# Shaping an antibody Fv against a mycobacterial acyl carrier protein

Our target is the meromycolate extension acyl carrier protein of *Mycolicibacterium aurum*, which carries growing fatty acyl chains during mycolic acid synthesis. The site is a largely helical surface, where acidic and hydrophobic side chains surround an arginine in a loop.

Here is the target: MAASQQEIIAGLAEIIEEVTGIEPSEVTPEKSFVDDLDIDSLSMVEIAVQTEDKYGVKIPDEDLAGLRTVGDVVAYIQKLEEENPEAAAALREKFAE

And here is our starting Fv: VH: QVQLVQSGAEVKKPGASVKVSCKASGYTFTDYAMHWVRQAPGQGLEWIGYINKVTGLAYYNQKFKNRVTMTRDTSTSTAYMELSRLRSEDTAVYYCAREAPLDEIWIIALDIWGQGTTLTVSS VL: DIQMTQSPSSLSASVGDRVTITCKASQSVSDNGNNGLNWYQQKPGKAPKLLIYAASTLQSGVPSRFSGSGSGTDFTLTISPVQAEDFATYYCQQGLSLPPTFGAGTKLELK

Computed backbone of the complex, before any changes:
Amino acid sequence: MAASQQEIIAGLAEIIEEVTGIEPSEVTPEKSFVDDLDIDSLSMVEIAVQTEDKYGVKIPDEDLAGLRTVGDVVAYIQKLEEENPEAAAALREKFAE
Amino acid sequence: QVQLVQSGAEVKKPGASVKVSCKASGYTFTDYAMHWVRQAPGQGLEWIGYINKVTGLAYYNQKFKNRVTMTRDTSTSTAYMELSRLRSEDTAVYYCAREAPLDEIWIIALDIWGQGTTLTVSS
Amino acid sequence: DIQMTQSPSSLSASVGDRVTITCKASQSVSDNGNNGLNWYQQKPGKAPKLLIYAASTLQSGVPSRFSGSGSGTDFTLTISPVQAEDFATYYCQQGLSLPPTFGAGTKLELK
């Protein structure tokens, strides 16, 4: 029922490329937004807004502040899917596109 | 009321491993990230790594990658740090420390510290 | 890694003095006006205690005689007036970049 890690990363990489120009191949689970991808806090807020808009999710500011790596975001989205199975089907469909 | 209580002092030989525990009380354990920092005798502070509060995933200082494992047990509100292949240079006090709940994205400050666990590595 | 250089390494003061400790980062630790620079106090045999976060915000329970300032790469901790309980070692720490890194410390001693 849930989107795979690969599907989530691919969707995030598209948004990151749109906002920052970073190549999708650089977006891997171990990468830090600040240190490895050189993404500042304004760009990260824009990435979060675009993710919310495109995938119909909510990322409260207190949660966003704790997401420092690509893997953190992947795990967060997977947690959202677990907590709301109805929303998980919609997320999976959107990430598969 | 808020406190972090660490396991007792350890004496180890080179090549051994150590596992330090850090029991949290007085707050909701999973609402805060947990960090580990060490201090060699007469020296400054060195960050080892942390466990993300949301995901439970660990991120390690590259210096310690491949020798350190951080875990947590949310049912007992306890964090653990295991350091393997010990060397004499690993002799230090090891602290667990809670990340402060700041408004600023990705700024790490450590507001509550454990009492420290002394590790001595010697032949 | 971002290197943090503190100065001086030690200083002597009397109760009532004004003291200033500086911290320089090898690259900016500011992000859109948010300063990822913190200050800690450590007494012998004790864990560090957070004094100031985000360059200038006092942690709860910290006396107002402690103040911090700075942005970008250059930061200052000021203690005025110094009290007997302030003789300790002080560390700056950047928390914007992983790994977080600390200065080598400044030992404040009674003159």

Every structure and binding effect we discuss comes from computation rather than measurement. Numbering is sequential along each chain; antibody residues are marked VH or VL, and unmarked residues belong to the target.

At the start, VH W106 lies against F33, V34, M44 and R68, and VH E99 forms a salt bridge with R68. CDR-H2 sits near D72, while VL reaches D35 and the region around S41. Each trial builds on the best design so far, which we call the reference, and is compared with it.

## 1. VH D103G

We begin with VH D103G, and predicted binding is essentially unchanged. This CDR-H3 aspartate has no lasting partner, and glycine only grazes A65. Nearby contacts shift, with VH W106 trading F33 and V34 for L64, but to no net benefit. We keep the starting design.

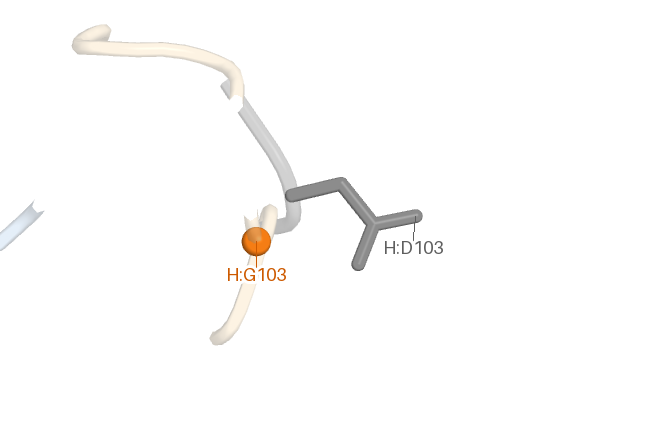
VH D103G, with the old side chain gray and the new orange; target residues are blue in close-ups, though none is near enough to appear here. Only one of the repeated predictions is pictured each time, with dashes for its possible hydrogen bonds; the discussion ignores those that don't recur across predictions.

## 2. VH T55R

With VH T55R, the modelled interaction gets much weaker. The threonine, in CDR-H2, rests against D72 and A75. Arginine might seem a natural partner for D72, but it is probably too large for this spot. The variant cannot be placed reliably, so that remains an inference. Threonine stays.

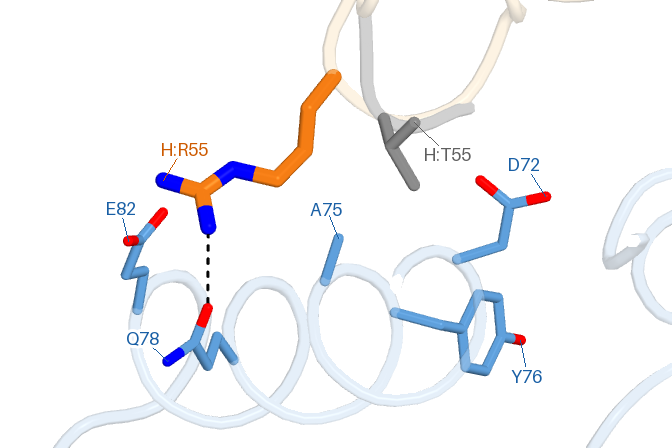
VH T55R beside target D72, A75, Y76, Q78 and E82.

## 3. VH I108Y

VH I108Y, in CDR-H3, is predicted to destabilize the complex. Isoleucine leans against R68, and a bulky ring may crowd that arginine, although we have no dependable structure to check. The reference stands.

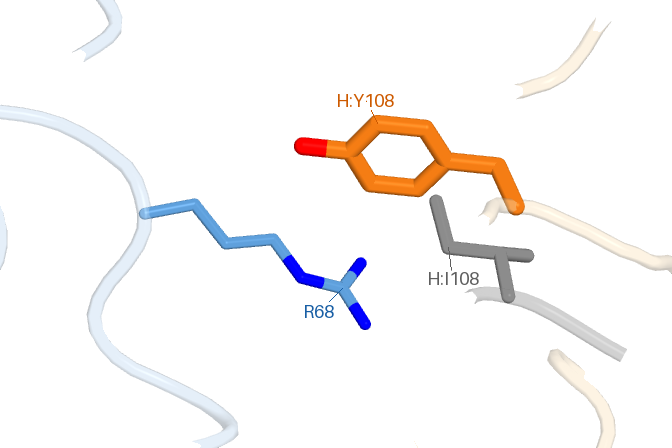
VH I108Y beside target R68.

## 4. VH N52R and VH I105M

Combine VH N52R with VH I105M, and predicted binding is far weaker. The asparagine hydrogen-bonds to D72 and the G66 backbone, while the isoleucine contacts A65. A long arginine would plausibly struggle to reproduce those short-range bonds. But the variant's position is uncertain, and we cannot separate the two substitutions. Neither is kept.

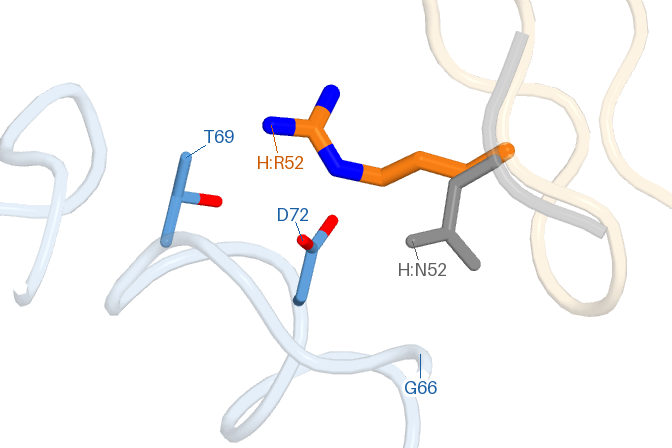
VH N52R, with the variant overlaid on the reference pose, near target G66, T69 and D72.

## 5. VH V54L

Next comes VH V54L, and the modelled interaction gets stronger. Valine at this CDR-H2 position contacts Y76. Leucine instead reaches D63, G66 and L67, and its backbone hydrogen-bonds to K79. VH W106 also gains a backbone-to-backbone bond with A65. The extra carbon seems to fill the space between the target's helices better. This becomes our reference.

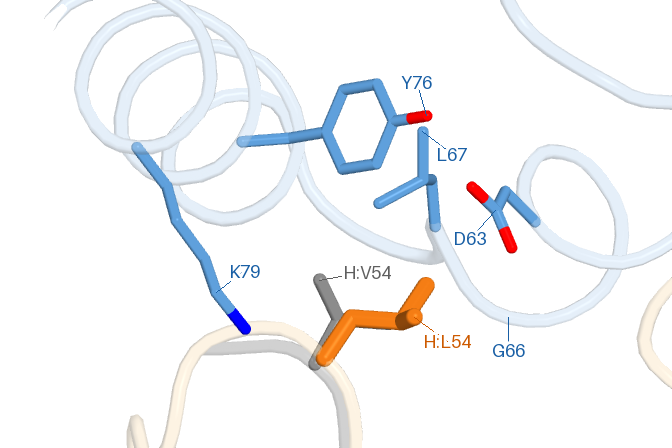
VH V54L among target D63, G66, L67, Y76 and K79.

## 6. VH L54W

What about a larger residue at the same position? With VH L54W, predicted binding is weaker. Tryptophan contacts D63, L67, Y76 and K79, but gives up leucine's G66 contact and backbone bond to K79. Beside it, VH N52 loses its bond to G66, and VH T55 its packing against D72. The ring probably displaces the loop, so we retain leucine.

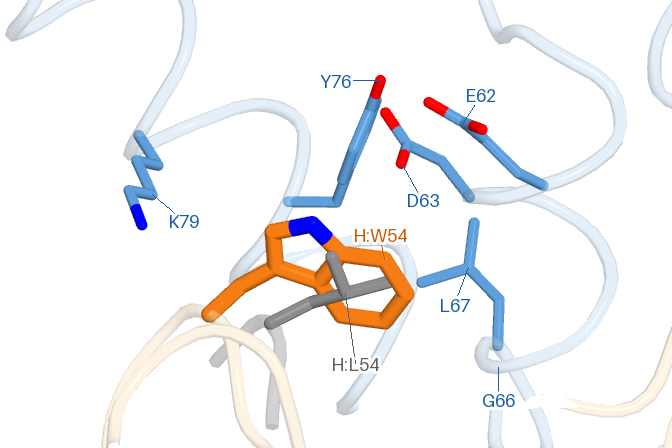
VH L54W among target E62, D63, G66, L67, Y76 and K79.

## 7. VH E104I and VL L98F

Together, VH E104I and VL L98F are predicted to stabilize the complex. The glutamate has no steady partner, and its replacement just brushes A65. In CDR-L3, phenylalanine preserves leucine's backbone bond to D35 and its contact with R68. Elsewhere, VH W106 gains I39 while VH L54 loses G66.

Removing a negative charge near an acidic target could help, as could setting an aromatic ring against arginine. We cannot divide the credit, and both go forward.

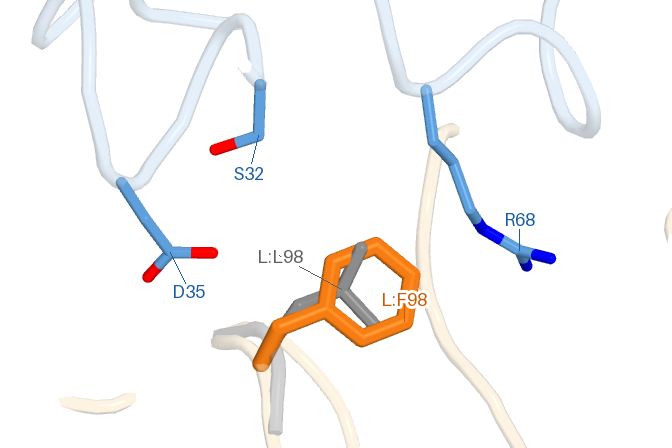
VL L98F near target S32, D35 and R68.

## 8. VH D103T and VH I105L

The pair VH D103T and VH I105L leaves the modelled interaction about the same. Threonine skims A65, where aspartate had no stable contact. Leucine covers S41, M44, L64 and A65 just as isoleucine does, suggesting some freedom in hydrophobic shape. VH W106 loses its backbone bond to A65. We stay with the reference.

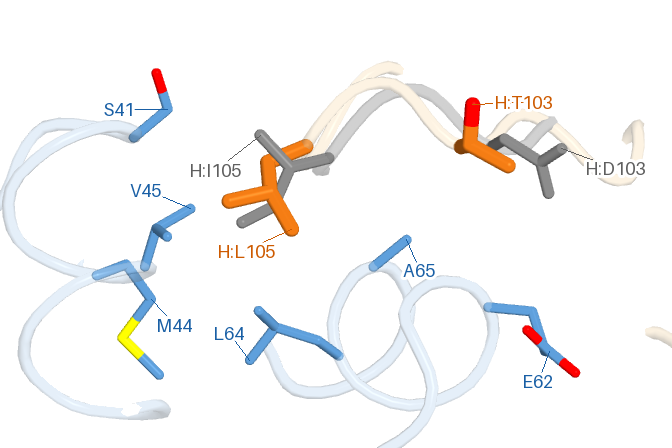
VH I105L and VH D103T with target S41, M44, V45, E62, L64 and A65.

## 9. VH K53R

Back in CDR-H2, VH K53R makes predicted binding stronger. Lysine scarcely reaches E62, whereas arginine hydrogen-bonds to the E62 backbone and forms a salt bridge with D63. VH L54 also regains G66. Notice that the charge is unchanged: the gain likely comes from the reach and hydrogen-bonding geometry of the guanidinium group. Arginine joins the reference.

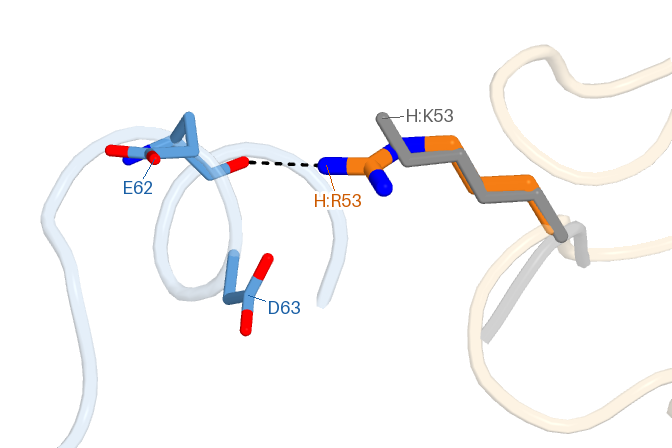
VH K53R beside target E62 and D63.

## 10. VL F98N

The modelled interaction gets weaker with VL F98N. The backbone bond to D35 survives, but the packing against R68 disappears. VH I105 also loses M44, and VH W106 loses I39. Leucine and phenylalanine both cover R68, which a small polar amide apparently cannot do. We keep phenylalanine.

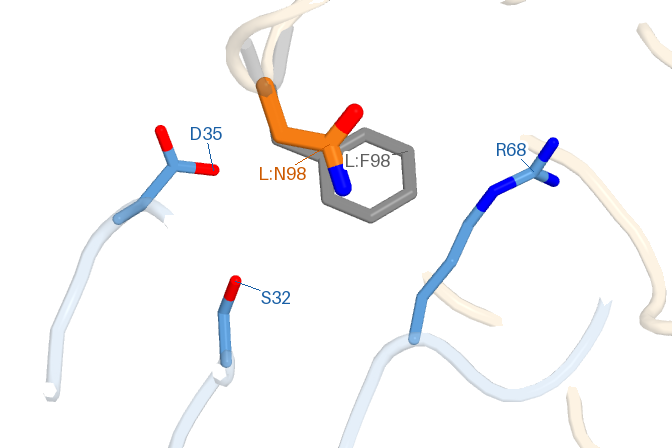
VL F98N near target S32, D35 and R68.

## 11. VH W106Q

Now take VH W106Q, which is predicted to destabilize the complex. This CDR-H3 tryptophan touches F33, V34, I39, D40, S41, M44 and R68, and bonds to the backbones of A65 and L67. Glutamine retains only V34, and neighbouring VH I105 loses M44 and L64. An amide can donate hydrogen bonds, but presumably cannot replace the indole's broad surface. Tryptophan remains.

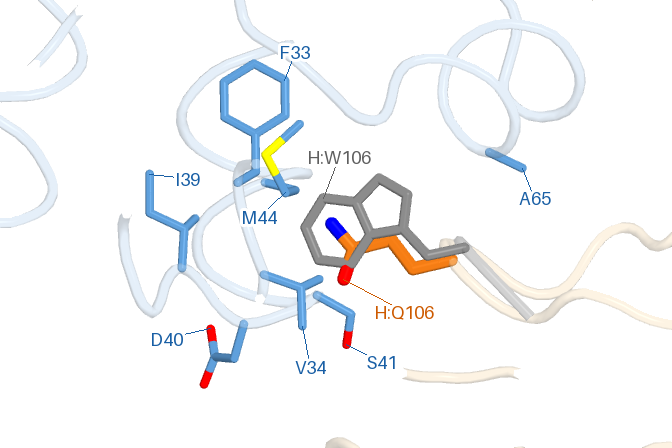
VH W106Q among target F33, V34, I39, D40, S41, M44 and A65.

## 12. VH Y50D and VH L54N

When VH Y50D and VH L54N come together in CDR-H2, predicted binding is much weaker. Tyrosine lightly touches R68 and D72, while aspartate holds no contact. Asparagine keeps Y76 but loses leucine's other partners, and CDR-H3 loses contacts too. Reduced packing and added negative charge could both contribute. We take neither substitution.

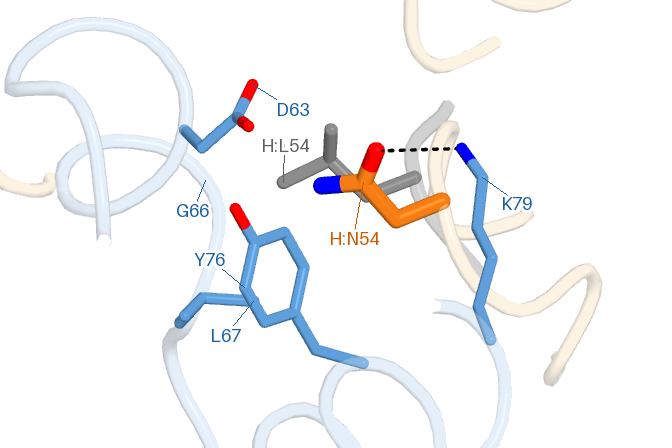
VH L54N among target D63, G66, L67, Y76 and K79.

## 13. VL D31N

Turning to CDR-L1, VL D31N gives a weaker modelled interaction. You might expect otherwise, because the aspartate sits close to the like charge of D40. Asparagine removes that pairing and keeps the hydrogen bonds to S41. It does lose packing against S41, while VL L96 gains V34, but these contacts do not clearly explain the result. Aspartate stays.

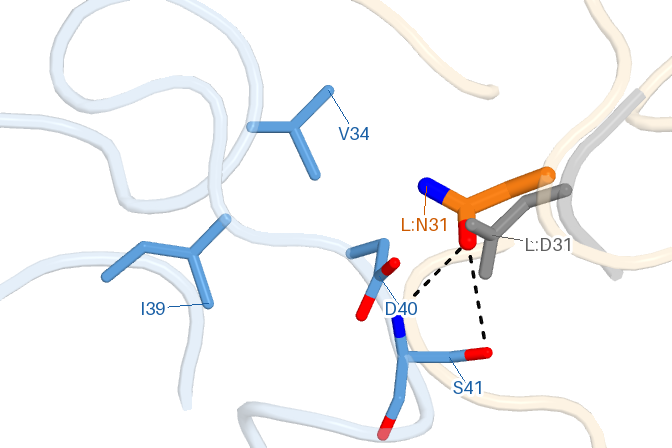
VL D31N near target V34, I39, D40 and S41.

## 14. VH Y50Q

VH Y50Q is predicted to destabilize the complex severely. Glutamine loses only tyrosine's faint contacts with R68 and D72, but look at the neighbours. The VH E99 salt bridge to R68 breaks, and VH I108 no longer rests on that arginine. New backbone bonds to R68 from VH W106 and VL L96 do not compensate. We infer that tyrosine helps organize the residues around R68, and we keep it.

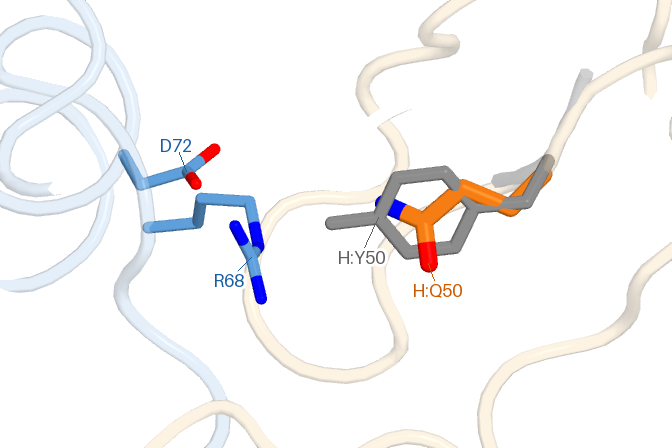
VH Y50Q beside target R68 and D72.

## 15. VH D103S, VH I105M, VH I107P and VH I108V

Here CDR-H3 receives VH D103S, VH I105M, VH I107P and VH I108V, and predicted binding is stronger. Serine drops aspartate's glancing contact with E62, and methionine keeps S41, M44, L64 and A65. Proline grazes R68 as its predecessor did, while valine's contact with R68 is lighter than before. The VH W106 backbone now bonds to R68 instead of A65.

Proline may steady a useful loop shape, but the contacts offer no clear explanation, and no substitution is isolated. All four enter the reference.

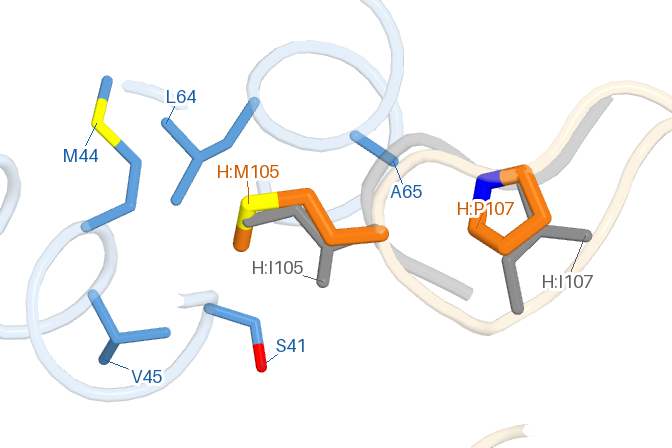
VH I105M and VH I107P with target S41, M44, V45, L64 and A65.

## 16. VH L54V and VH T55Y

With VH L54V and VH T55Y, the modelled interaction gets far weaker. In the reference, leucine spans D63, G66, L67 and Y76, and threonine meets D72 and A75; the variant has no trustworthy placement. Valine undoes the substitution from trial 5, and tyrosine may be too bulky, as we suspected for arginine in trial 2. Either could contribute, and both are set aside.

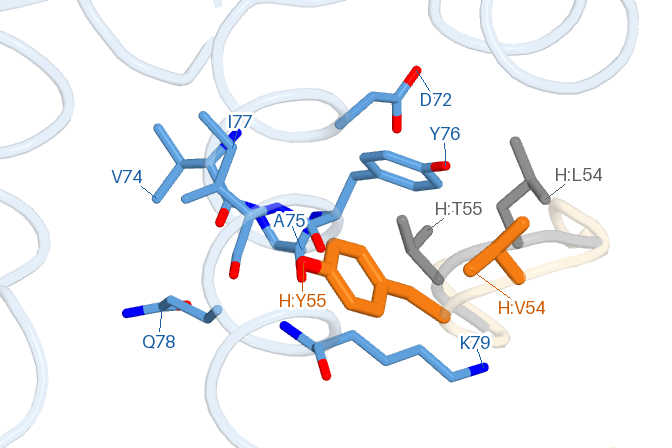
VH L54V and VH T55Y, overlaid on the reference pose, near target residues including D72, A75, Y76 and K79.

## 17. VH E99D

VH E99D makes predicted binding much weaker. Glutamate, at the base of CDR-H3, forms the salt bridge with R68, while aspartate finds no lasting partner. CDR-H2 suffers too: VH R53 loses its bridge to D63, VH L54 loses Y76, and VH Y59 loses packing against D72. The same charge on a side chain one carbon shorter apparently cannot reach. Glutamate stays.

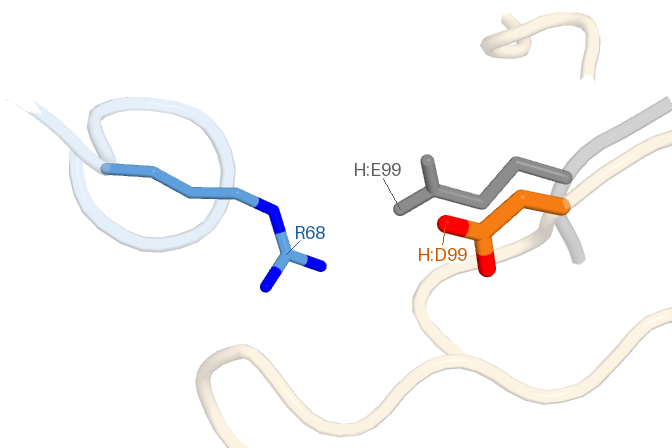
VH E99D beside target R68.

## The resulting design

The best design overall is the reference from trial 15, whose predicted binding is far stronger than that of the start. It carries VH K53R, V54L, D103S, E104I, I105M, I107P and I108V, together with VL L98F, and its interface is modelled with confidence.

Here is its sequence: VH: QVQLVQSGAEVKKPGASVKVSCKASGYTFTDYAMHWVRQAPGQGLEWIGYINRLTGLAYYNQKFKNRVTMTRDTSTSTAYMELSRLRSEDTAVYYCAREAPLSIMWPVALDIWGQGTTLTVSS VL: DIQMTQSPSSLSASVGDRVTITCKASQSVSDNGNNGLNWYQQKPGKAPKLLIYAASTLQSGVPSRFSGSGSGTDFTLTISPVQAEDFATYYCQQGLSFPPTFGAGTKLELK

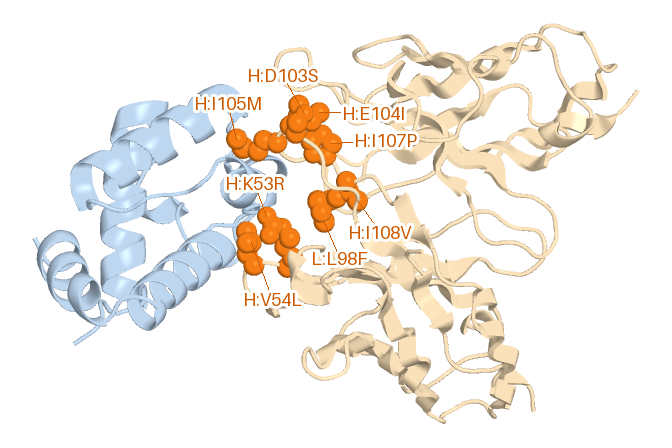
The final complex, with the target pale blue, the Fv pale orange, and side chains that differ from the start as orange spheres.

## What does this target want from a binder?

First, the predictions favor surrounding R68. That means glutamate at VH 99 for the salt bridge, tyrosine at VH 50, which hydrogen-bonds to R68 in the final model, and a sizeable hydrophobic residue such as phenylalanine at VL 98.

Second, they favor hydrophobic cover from CDR-H3: tryptophan at VH 106 across F33, V34 and M44, with methionine, isoleucine or leucine at VH 105 against M44, L64 and A65. VH 103 appears comparatively tolerant.

Third, they favor a closely fitted CDR-H2, with arginine at VH 53 reaching E62 and D63, a medium-sized leucine at VH 54, and compact VH N52 and VH T55 beside D72. Across the interface, they prefer aspartate to asparagine at VL 31, next to S41.

What should we avoid? The predictions argue against oversized side chains at VH 54, 55 and 108, against amides in place of the aromatic rings at VH 50, VH 106 and VL 98, and against shortening the glutamate that reaches R68.